# Fitting a helical minibinder to nicotinamide riboside kinase

How does a small protein hold on to a surface where oily side chains lie among polar and charged ones? Burying the oily groups pays, but any polar group covered along the way loses its water and needs a new partner. That is our problem on this target, nicotinamide riboside kinase from Burkholderiales.

Here is the target sequence, which may be one domain of the protein: MTPSLPAGCVIALVGAESTGKTELARAIAQRLQDRGTPTTLVSEYLREWCEREGRTPRPDEQQAIADEQTRRIAAAAASGVVVADTTALMTAVYSEQLFADTSLHEAALAAQRRYAITLLTALDLPWVADDMRDGPHARQPTDTLVRAALTGARLSYAVVHGSGGERLANAWNAINSIAGNEGRARASGSRSGSESKPVSWSWPCEKCSDPECEHKLFSDLIARRD

And here is our starting binder, 87 residues in three helices: MSEEERERRIRRRYRRELREIKREVVKAENGGEEDVERAIREVRRLLERLERMYERYKENRRFRRIFLSFKYNMQLLLEYLESLRRR

Structure prediction before any mutation:
């Protein structure tokens, strides 16, 4: 099924590094184009900035980067549907994470509110086999801050689970659910009716109570209670 | 009070809160819609407290990391409970 998306509709992808946002954004945009929806992919400006400057931005450079991302999305939306490989919200989240600076949030959330669909790429299987390296646990603060920002601003979003083709199918189903004729774009992402398993959960180690230990142990699909 | 002692107190309180929430989650897994909604309320209450602690301590890198980790765990638990609601 191809969602009915009016011109100017923005599908925004947010999420931590290395969660496959860019690949998913490209796949969504390609599928929309293949199905006759005029679609523009707006790439992550931060990546372009870093490649040009040969470094990561300072705190005083964050606002301009966020503003440019917002401007590019708005410009692209003038001529069709946009798939945005992230938004100013992620710049605001990184600024908070790295510098404890929340000054970017208001403008970023105001922009985010204008986007029709927000997809958050999950930290699927957040369990890290190598507990001595920067792995999936380095992405957890980012994911936490994105969720907190969206929830605090009462912005709806869909969490996209899975990998590869499954992830694209899940994202596609979420877009269709939100864009449906019912005007029911209000809940976090639901999977198609064929999805039968609950989201995985396991309790943290009661003896350790170390947050990092809990994250390293937290991964499993709960196949059955007991 | 040293940072180490403060961290131990923070973790001890969190462990107590987790045990209380676990009882509600087990009831939700074995019960009906009302039990799921109650568990969701309890997790949201804890998240609100953790948000206040995060804001209070976010200038301290050590405690910021701890509270973000606690919030992450509870955000995942909330997502799990919401999936039970939709069943």
């Amino acid at each position: 099924m191809t969602p009915s998306l009016p011109a100017g509709c923005v599908i925004a992808l947010v999420g931590a590094e290395s969660t496959g946002k860019t690949e998913l954004a490209r796949a969504i945009a390609q599928r929309l184009q293949d199905r006759g929806t005029p679609t523009t992919l707006v790439s992550e400006y931060l990546r372009e900035w870093c490649e040009r400057e040969g470094r990561t931005p300072r705190p005083d450079e964050q606002q301009a980067i966020a503003d440019e991302q917002t401007r590019r999305i708005a410009a692209a939306a003038a001529s069709g549907v946009v798939v945005a490989d992230t938004t100013a919200l992620m710049t605001a989240v990184y600024s908070e994470q790295l510098f404890a600076d929340t000054s970017l949030h208001e403008a970023a959330l105001a922009a985010q509110r204008r986007y029709a669909i927000t997809l958050l790429t999950a930290l699927d299987l957040p369990w890290v086999a190598d507990d001595m390296r920067d792995g999936p646990h380095a992405r957890q603060p980012t994911d936490t801050l994105v969720r907190a920002a969206l929830t605090g601003a009462r912005l709806s979003y869909a969490v996209v689970h899975g990998s590869g083709g499954e992830r694209l199918a899940n994202a596609w189903n979420a877009i269709n659910s939100i864009a449906g004729n019912e005007g029911r774009a209000r809940a976090s992402g639901s999977r198609s009716g064929s999805e039968s398993k609950p989201v995985s959960w396991s309790w943290p180690c009661e003896k350790c109570s170390d947050p990092e230990c809990e994250h390293k142990l937290f991964s499993d699909l709960i196949a059955r209670r007991d | 009070m040293s940072e180490e002692e403060r961290e131990r107190r923070i973790r001890r309180r969190y462990r107590r809160e987790l045990r209380e929430i676990k009882r509600e989650v087990v009831k939700a897994e074995n019960g009906g819609e009302e039990d799921v909604e109650r568990a969701i309320r309890e997790v949201r209450r804890l998240l609100e407290r953790l948000e206040r602690m995060y804001e209070r301590y976010k200038e301290n890198r050590r405690f910021r990391r701890i509270f973000l980790s606690f919030k992450y765990n509870m955000q995942l638990l909330l997502e799990y409970l919401e999936s039970l609601r939709r069943r």

Every structure and binding effect we discuss comes from a predictive model, not from the laboratory. Each variant is made from the running best and compared with it.

## 1. Y72N

We begin in the binder's third helix, where Tyr72 rests against the target's Leu123 and Gln140. With Y72N, predicted association is strongly disfavored relative to the starting design, which we keep.

The model cannot place this variant reliably, so we have no new contacts to read. Asparagine is short and polar, and probably cannot cover the surface that the ring did.

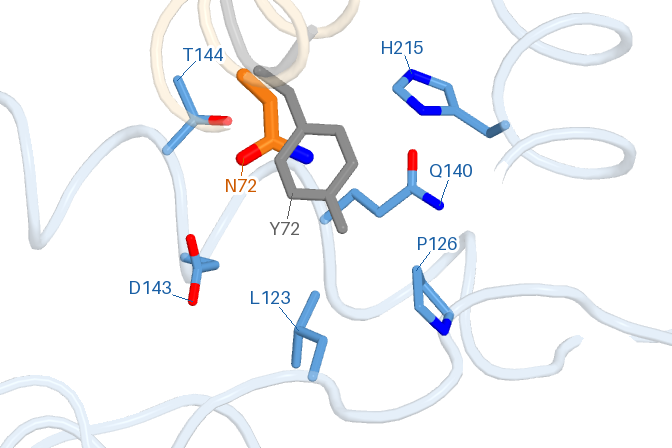
Y72N near target Leu123 and Gln140, with the old side chain gray, the new one orange and target residues blue. Here and below, any dashes link polar atoms that lie close in one sampled model; the text goes by what most predictions agree on, which may be fewer bonds.

## 2. K22R and L76D

Lys22, in the binder's first helix, lies on target Trp203 and forms a salt bridge with Glu206. Binder Leu76, in the third helix, touches target Trp201. With K22R and L76D, predicted binding is far down against the running best.

Again, no trustworthy placement emerges. I suspect the aspartate, a charge set against an oily ring, but the paired swaps leave that open.

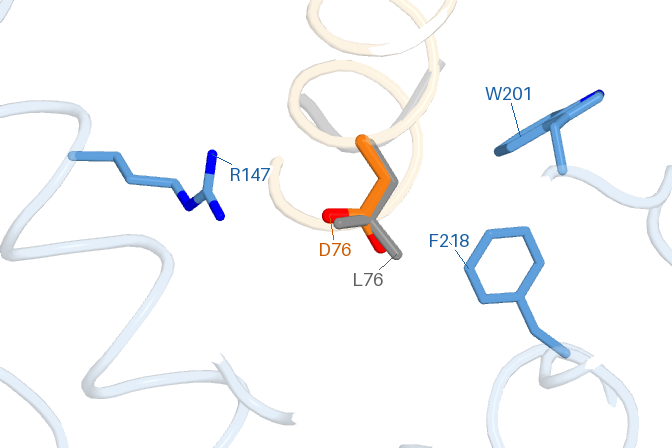
L76D beside target Arg147, Trp201 and Phe218.

## 3. K58R

Lys58, in a binder loop, only grazes the target's Ala100 and Thr102. After K58R, modelled binding improves, and we carry the swap forward.

Arginine settles against target Ala100 and hydrogen-bonds to its backbone. The charge is unchanged, so the gain plausibly comes from arginine's longer reach and broad array of hydrogen-bond donors.

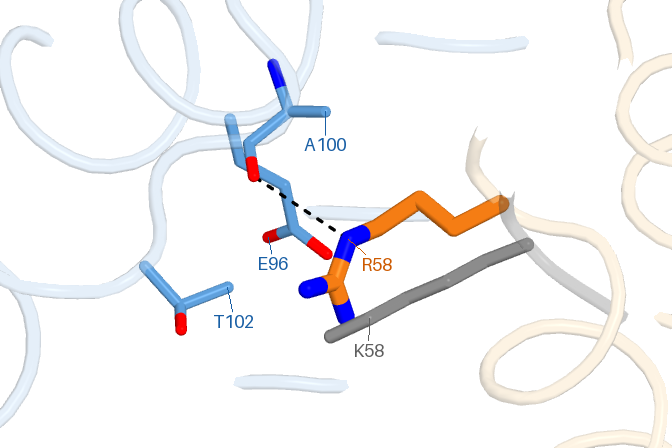
K58R with target Glu96, Ala100 and Thr102.

## 4. E79R

Glu79, in the binder's third helix, forms a salt bridge with target Arg147, hydrogen-bonds to His161 and touches Val159. E79R gives what is predicted to be a far poorer binder than the running best.

The model finds no dependable arrangement. Reversing the charge would replace attraction to target Arg147 with repulsion, a likely cause.

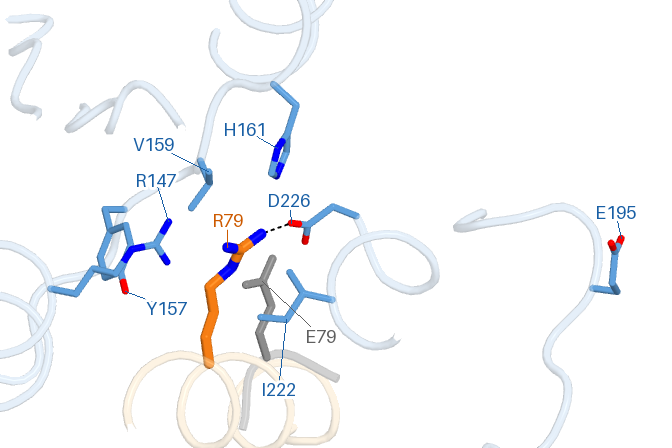
E79R among target Arg147, Val159 and His161.

## 5. R15N and R58S

Arg15, in the binder's first helix, touches target Ser209, while the loop's Arg58 holds target Ala100. For the binder carrying R15N and R58S, computed association is strongly disfavored.

Its position on the target becomes uncertain. Both swaps shorten a side chain and remove a positive charge, perhaps loosening separate holds, and we cannot divide the blame.

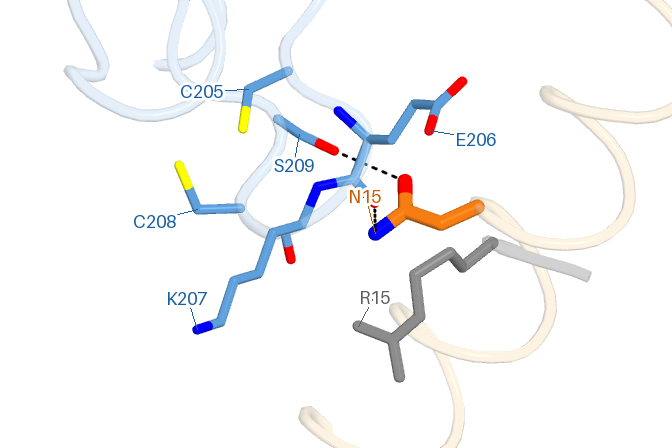
R15N near target Glu206, Cys208 and Ser209.

## 6. Q75Y

Gln75, in the binder's third helix, touches target Thr144 and Arg147 and hydrogen-bonds to the backbone of Thr144. With Q75Y, predicted binding is far up, and this becomes the running best.

The tyrosine gives up that hydrogen bond but spreads along the target helix, over Thr144, Arg147, Ala148 and Thr151. The binder shifts, bringing its Tyr72 onto target Thr144 and taking its Phe70 off target Pro211. The target's methyl groups and arginine stem seem better served by a broad ring than by an amide.

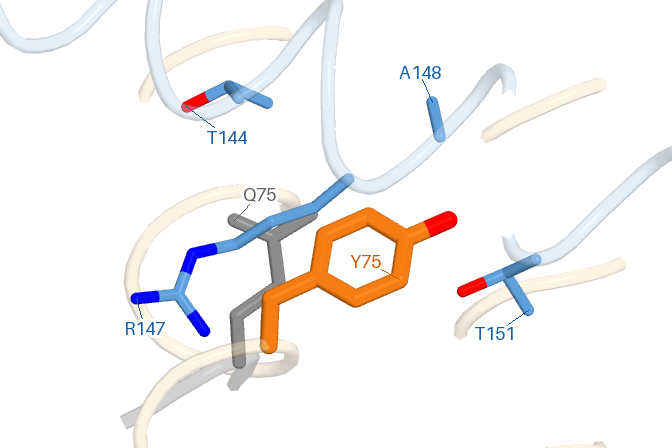
Q75Y with target Thr144, Arg147, Ala148 and Thr151.

## 7. K22L and L77F

Binder Lys22 lies against target Trp203, and Leu77, in the binder's third helix, touches both Trp201 and Trp203. After K22L and L77F, modelled binding deteriorates, so we keep neither.

Leu22 still meets the target's Trp203, but Phe77 finds no lasting partner. The binder moves, gaining some contacts while its Tyr72 leaves target Thr144 and its Val25 leaves Trp203. The phenylalanine may be too bulky, though losing the lysine could also matter.

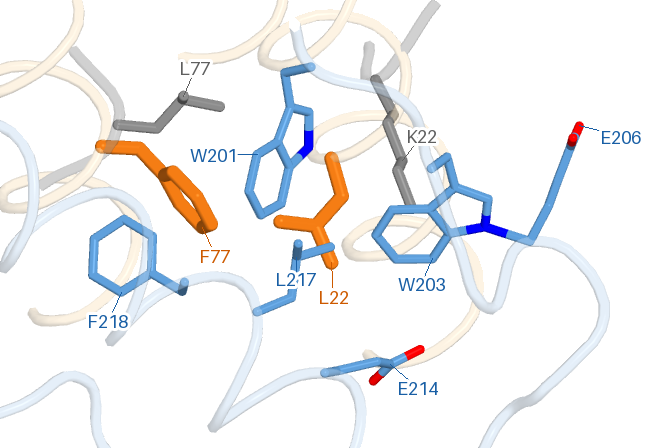
K22L and L77F near target Trp201, Trp203, Glu206 and Phe218.

## 8. S83N

Ser83, late in the binder's third helix, just brushes target Val199. S83N is predicted to be on par with the running best, and we keep serine.

Asparagine makes no steady contact, so little seems to be gained or lost.

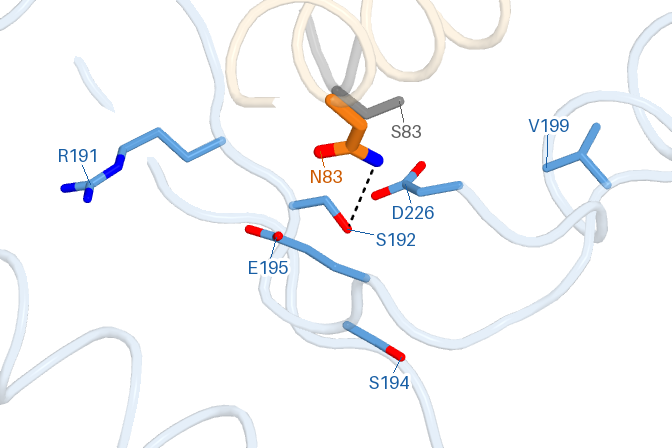
S83N near target Glu195 and Val199.

## 9. S69Y

Ser69, in the same binder helix, sits at the fringe of target Met132 and Gln140. With S69Y, computed association is level with the running best, which stands.

The ring reaches target Ala129 and Asp130. Why that brings no benefit is unclear, but notice that added contact is not automatically rewarded.

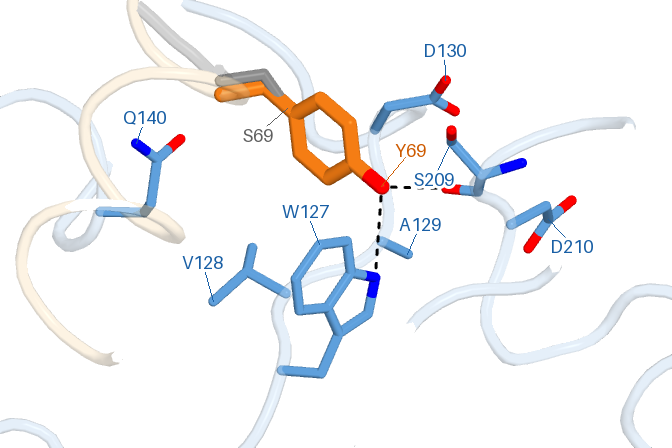
S69Y with target Ala129, Asp130 and Gln140.

## 10. I66L

Ile66, early in the binder's third helix, has no consistent target partner. With I66L, predicted binding is flat, and isoleucine stays.

Leucine has no partner either, so the interface presumably does not notice the exchange.

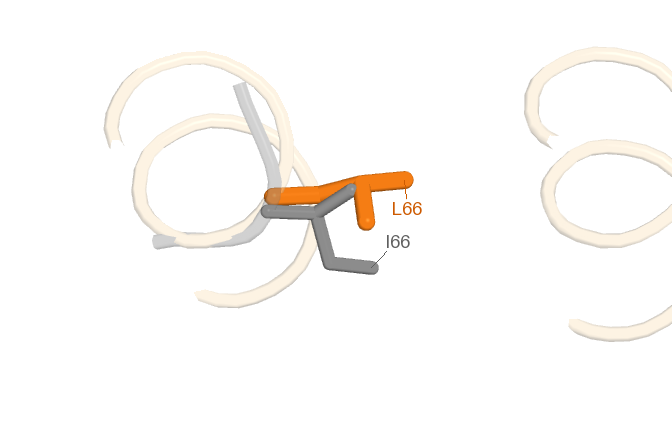
I66L, with no target residue close enough to draw.

## 11. Y75E

We return to binder Tyr75, lying across target Thr144, Arg147, Ala148 and Thr151. After Y75E, modelled binding deteriorates sharply, and we retain tyrosine.

You might expect glutamate to pair with the target's Arg147, but it makes no stable contact. The binder shifts, and despite new contacts elsewhere, its Tyr54, Tyr72 and Glu79 lose target Leu145, Thr144 and Val159, respectively. Taken with glutamine, this suggests that the position rewards surface coverage over polar pairing.

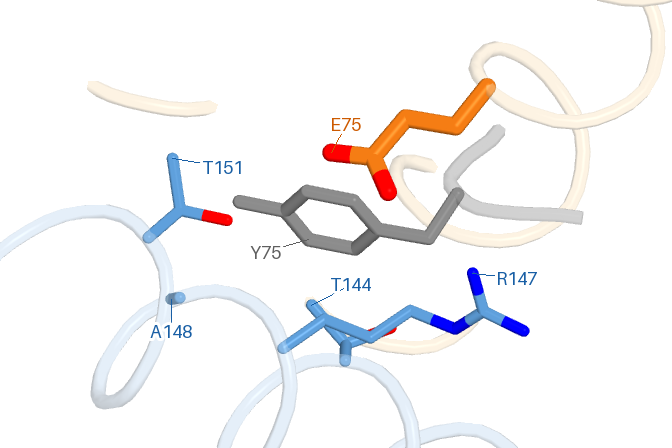
Y75E with target Thr144, Arg147, Ala148 and Thr151.

## 12. R11H

Arg11, in the binder's first helix, hydrogen-bonds to the backbone of target Ser209. R11H is expected to bind about as well as the running best, and we leave it behind.

Histidine only skims that serine. The lost hydrogen bond apparently contributes little in this pose.

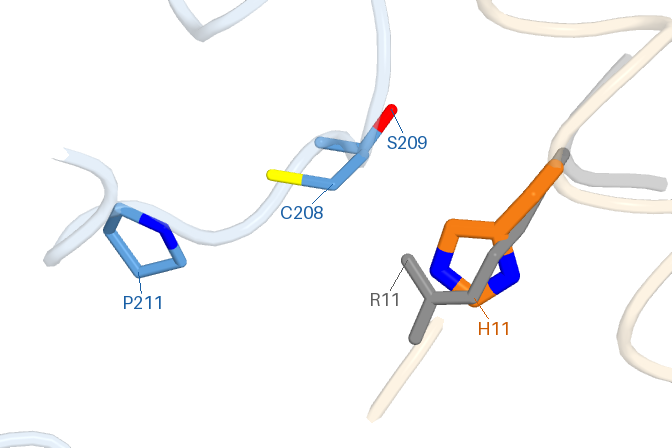
R11H near target Cys208, Ser209 and Pro211.

## 13. L76V

Binder Leu76 leans on target Trp201. For the binder carrying L76V, predicted association is disfavored, so leucine remains.

Valine touches the same tryptophan, and the contacts alone do not explain the loss. Its shorter reach or weaker preference for helices might.

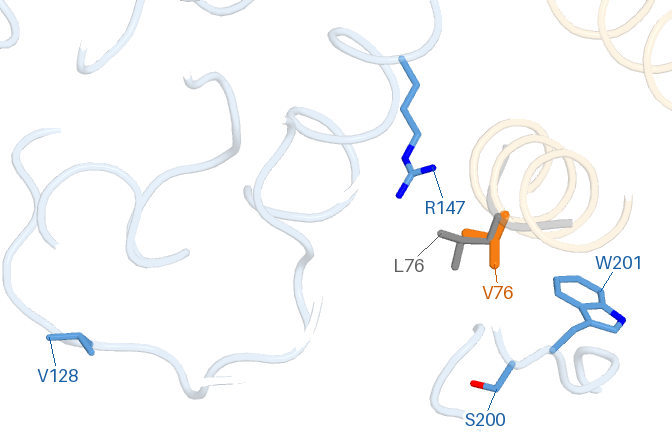
L76V beside target Arg147 and Trp201.

## 14. K71R and N73L

In the binder's third helix, Lys71 touches target Thr144 and Asn73 touches target Trp201. With K71R and N73L, computed binding is far down, and both are dropped.

The model cannot settle on a placement. Leucine removes an amide that can hydrogen-bond, and arginine adds bulk, but we cannot tell which matters.

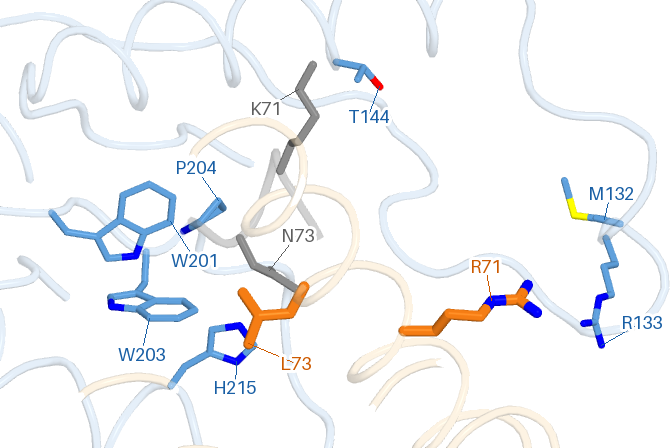
K71R and N73L near target Thr144, Trp201 and Trp203.

## 15. I21V

Ile21, in the binder's first helix, rests on target Trp203. After I21V, modelled binding remains comparable, and the running best is unchanged.

The shorter valine hardly reaches the ring, suggesting that this contact is a minor one.

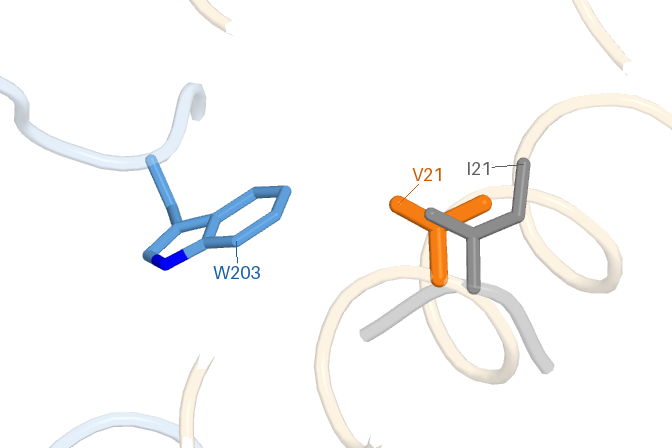
I21V beside target Trp203.

## 16. L18A and Y72H

Leu18, in the binder's first helix, touches target Trp203 and Pro204. Binder Tyr72 nestles among target Leu123, Gln140, Asp143 and Thr144. L18A with Y72H is predicted to be a poorer binder, and we keep neither.

Ala18 only grazes target Ser209 and Glu214. His72 touches target Gln140 and hydrogen-bonds to Thr144 and His215, but loses Leu123. As the binder shifts, its Tyr14 gains contacts and its Leu76 leaves target Trp201. The new polar bonds may not repay the lost nonpolar contact, although neither swap is tested alone.

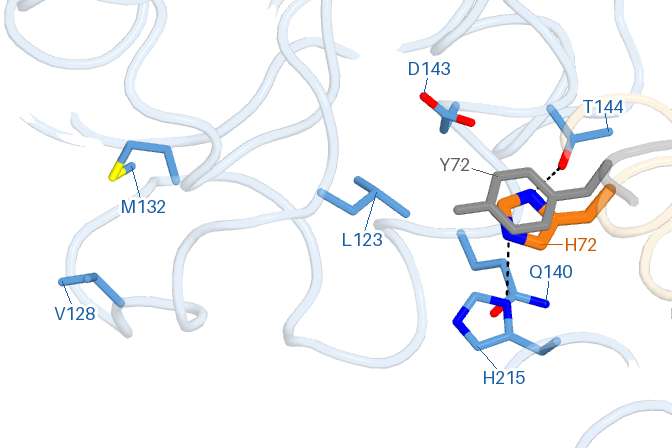
Y72H among target Leu123, Gln140, Thr144 and His215.

## 17. R65L and L77A

In the binder's third helix, Arg65 has no steady target contact, while Leu77 touches target Trp201 and Trp203. With R65L and L77A, predicted association is favored over the running best, and we keep both.

Leu65 meets target Pro141, and Ala77 meets target Phe218. The pose changes: binder Leu18 and Ile21 also reach Phe218, while Leu18 leaves target Pro204 and binder Val25 leaves Trp203. Alanine may make room for the target's ring, which would fit the earlier result with phenylalanine at 77. But the new leucine contact could equally be responsible.

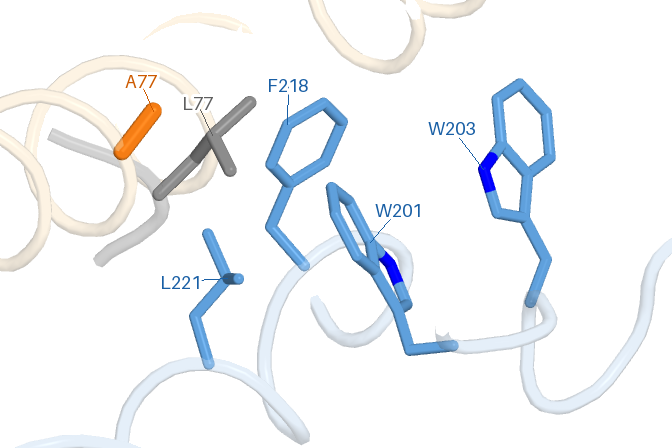
L77A with target Trp201, Trp203, Phe218 and Leu221.

## What this target wants

The best design overall carries K58R, R65L, Q75Y and L77A. It is predicted to bind far better than the start, with a confidently modelled interface.

Here is its sequence: MSEEERERRIRRRYRRELREIKREVVKAENGGEEDVERAIREVRRLLERLERMYERYRENRRFRLIFLSFKYNMYLALEYLESLRRR

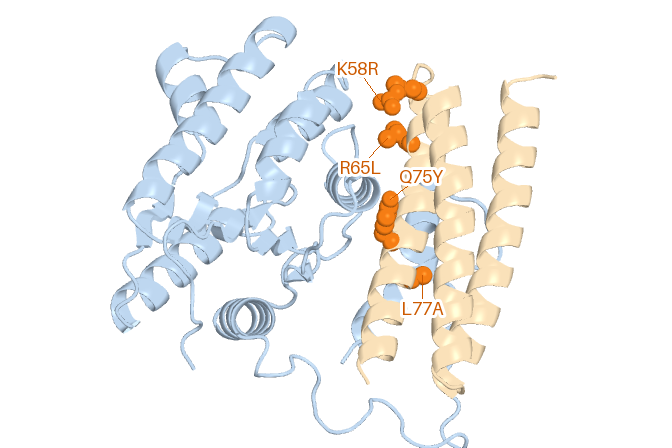
The final complex, with the target pale blue, the binder pale orange and the side chains changed from the start as orange spheres.

The predictions favor an interface carried by the binder's third helix. They want aromatic rings at binder positions 72 and 75, the first by target Leu123 and Gln140, the second along the helix from Thr144 to Thr151. They favor an acid at 79, facing target Arg147 and His161, and a full-length leucine at 76. In the loop, arginine at 58 is preferred for reaching the target's Ala100 backbone.

In the final model, binder Leu18, Ile21, Met74, Leu76 and Ala77 gather around target Phe218, and binder Asn73 hydrogen-bonds to the nearby target backbone. Binder Arg15 pairs with target Glu214, and binder Lys22 lies on target Trp201 and Trp203. The evidence for binder positions 15, 18, 22 and 73 comes only from paired swaps, as does the support for leucine at 65 and a small residue at 77.

The predictions argue against asparagine at binder position 72, glutamate at 75, valine at 76 and a positive charge at 79, and less certainly against charge at 76 or bulk at 77. The swaps tried at 11, 21, 66, 69 and 83 make little predicted difference, though all precede the last change of pose.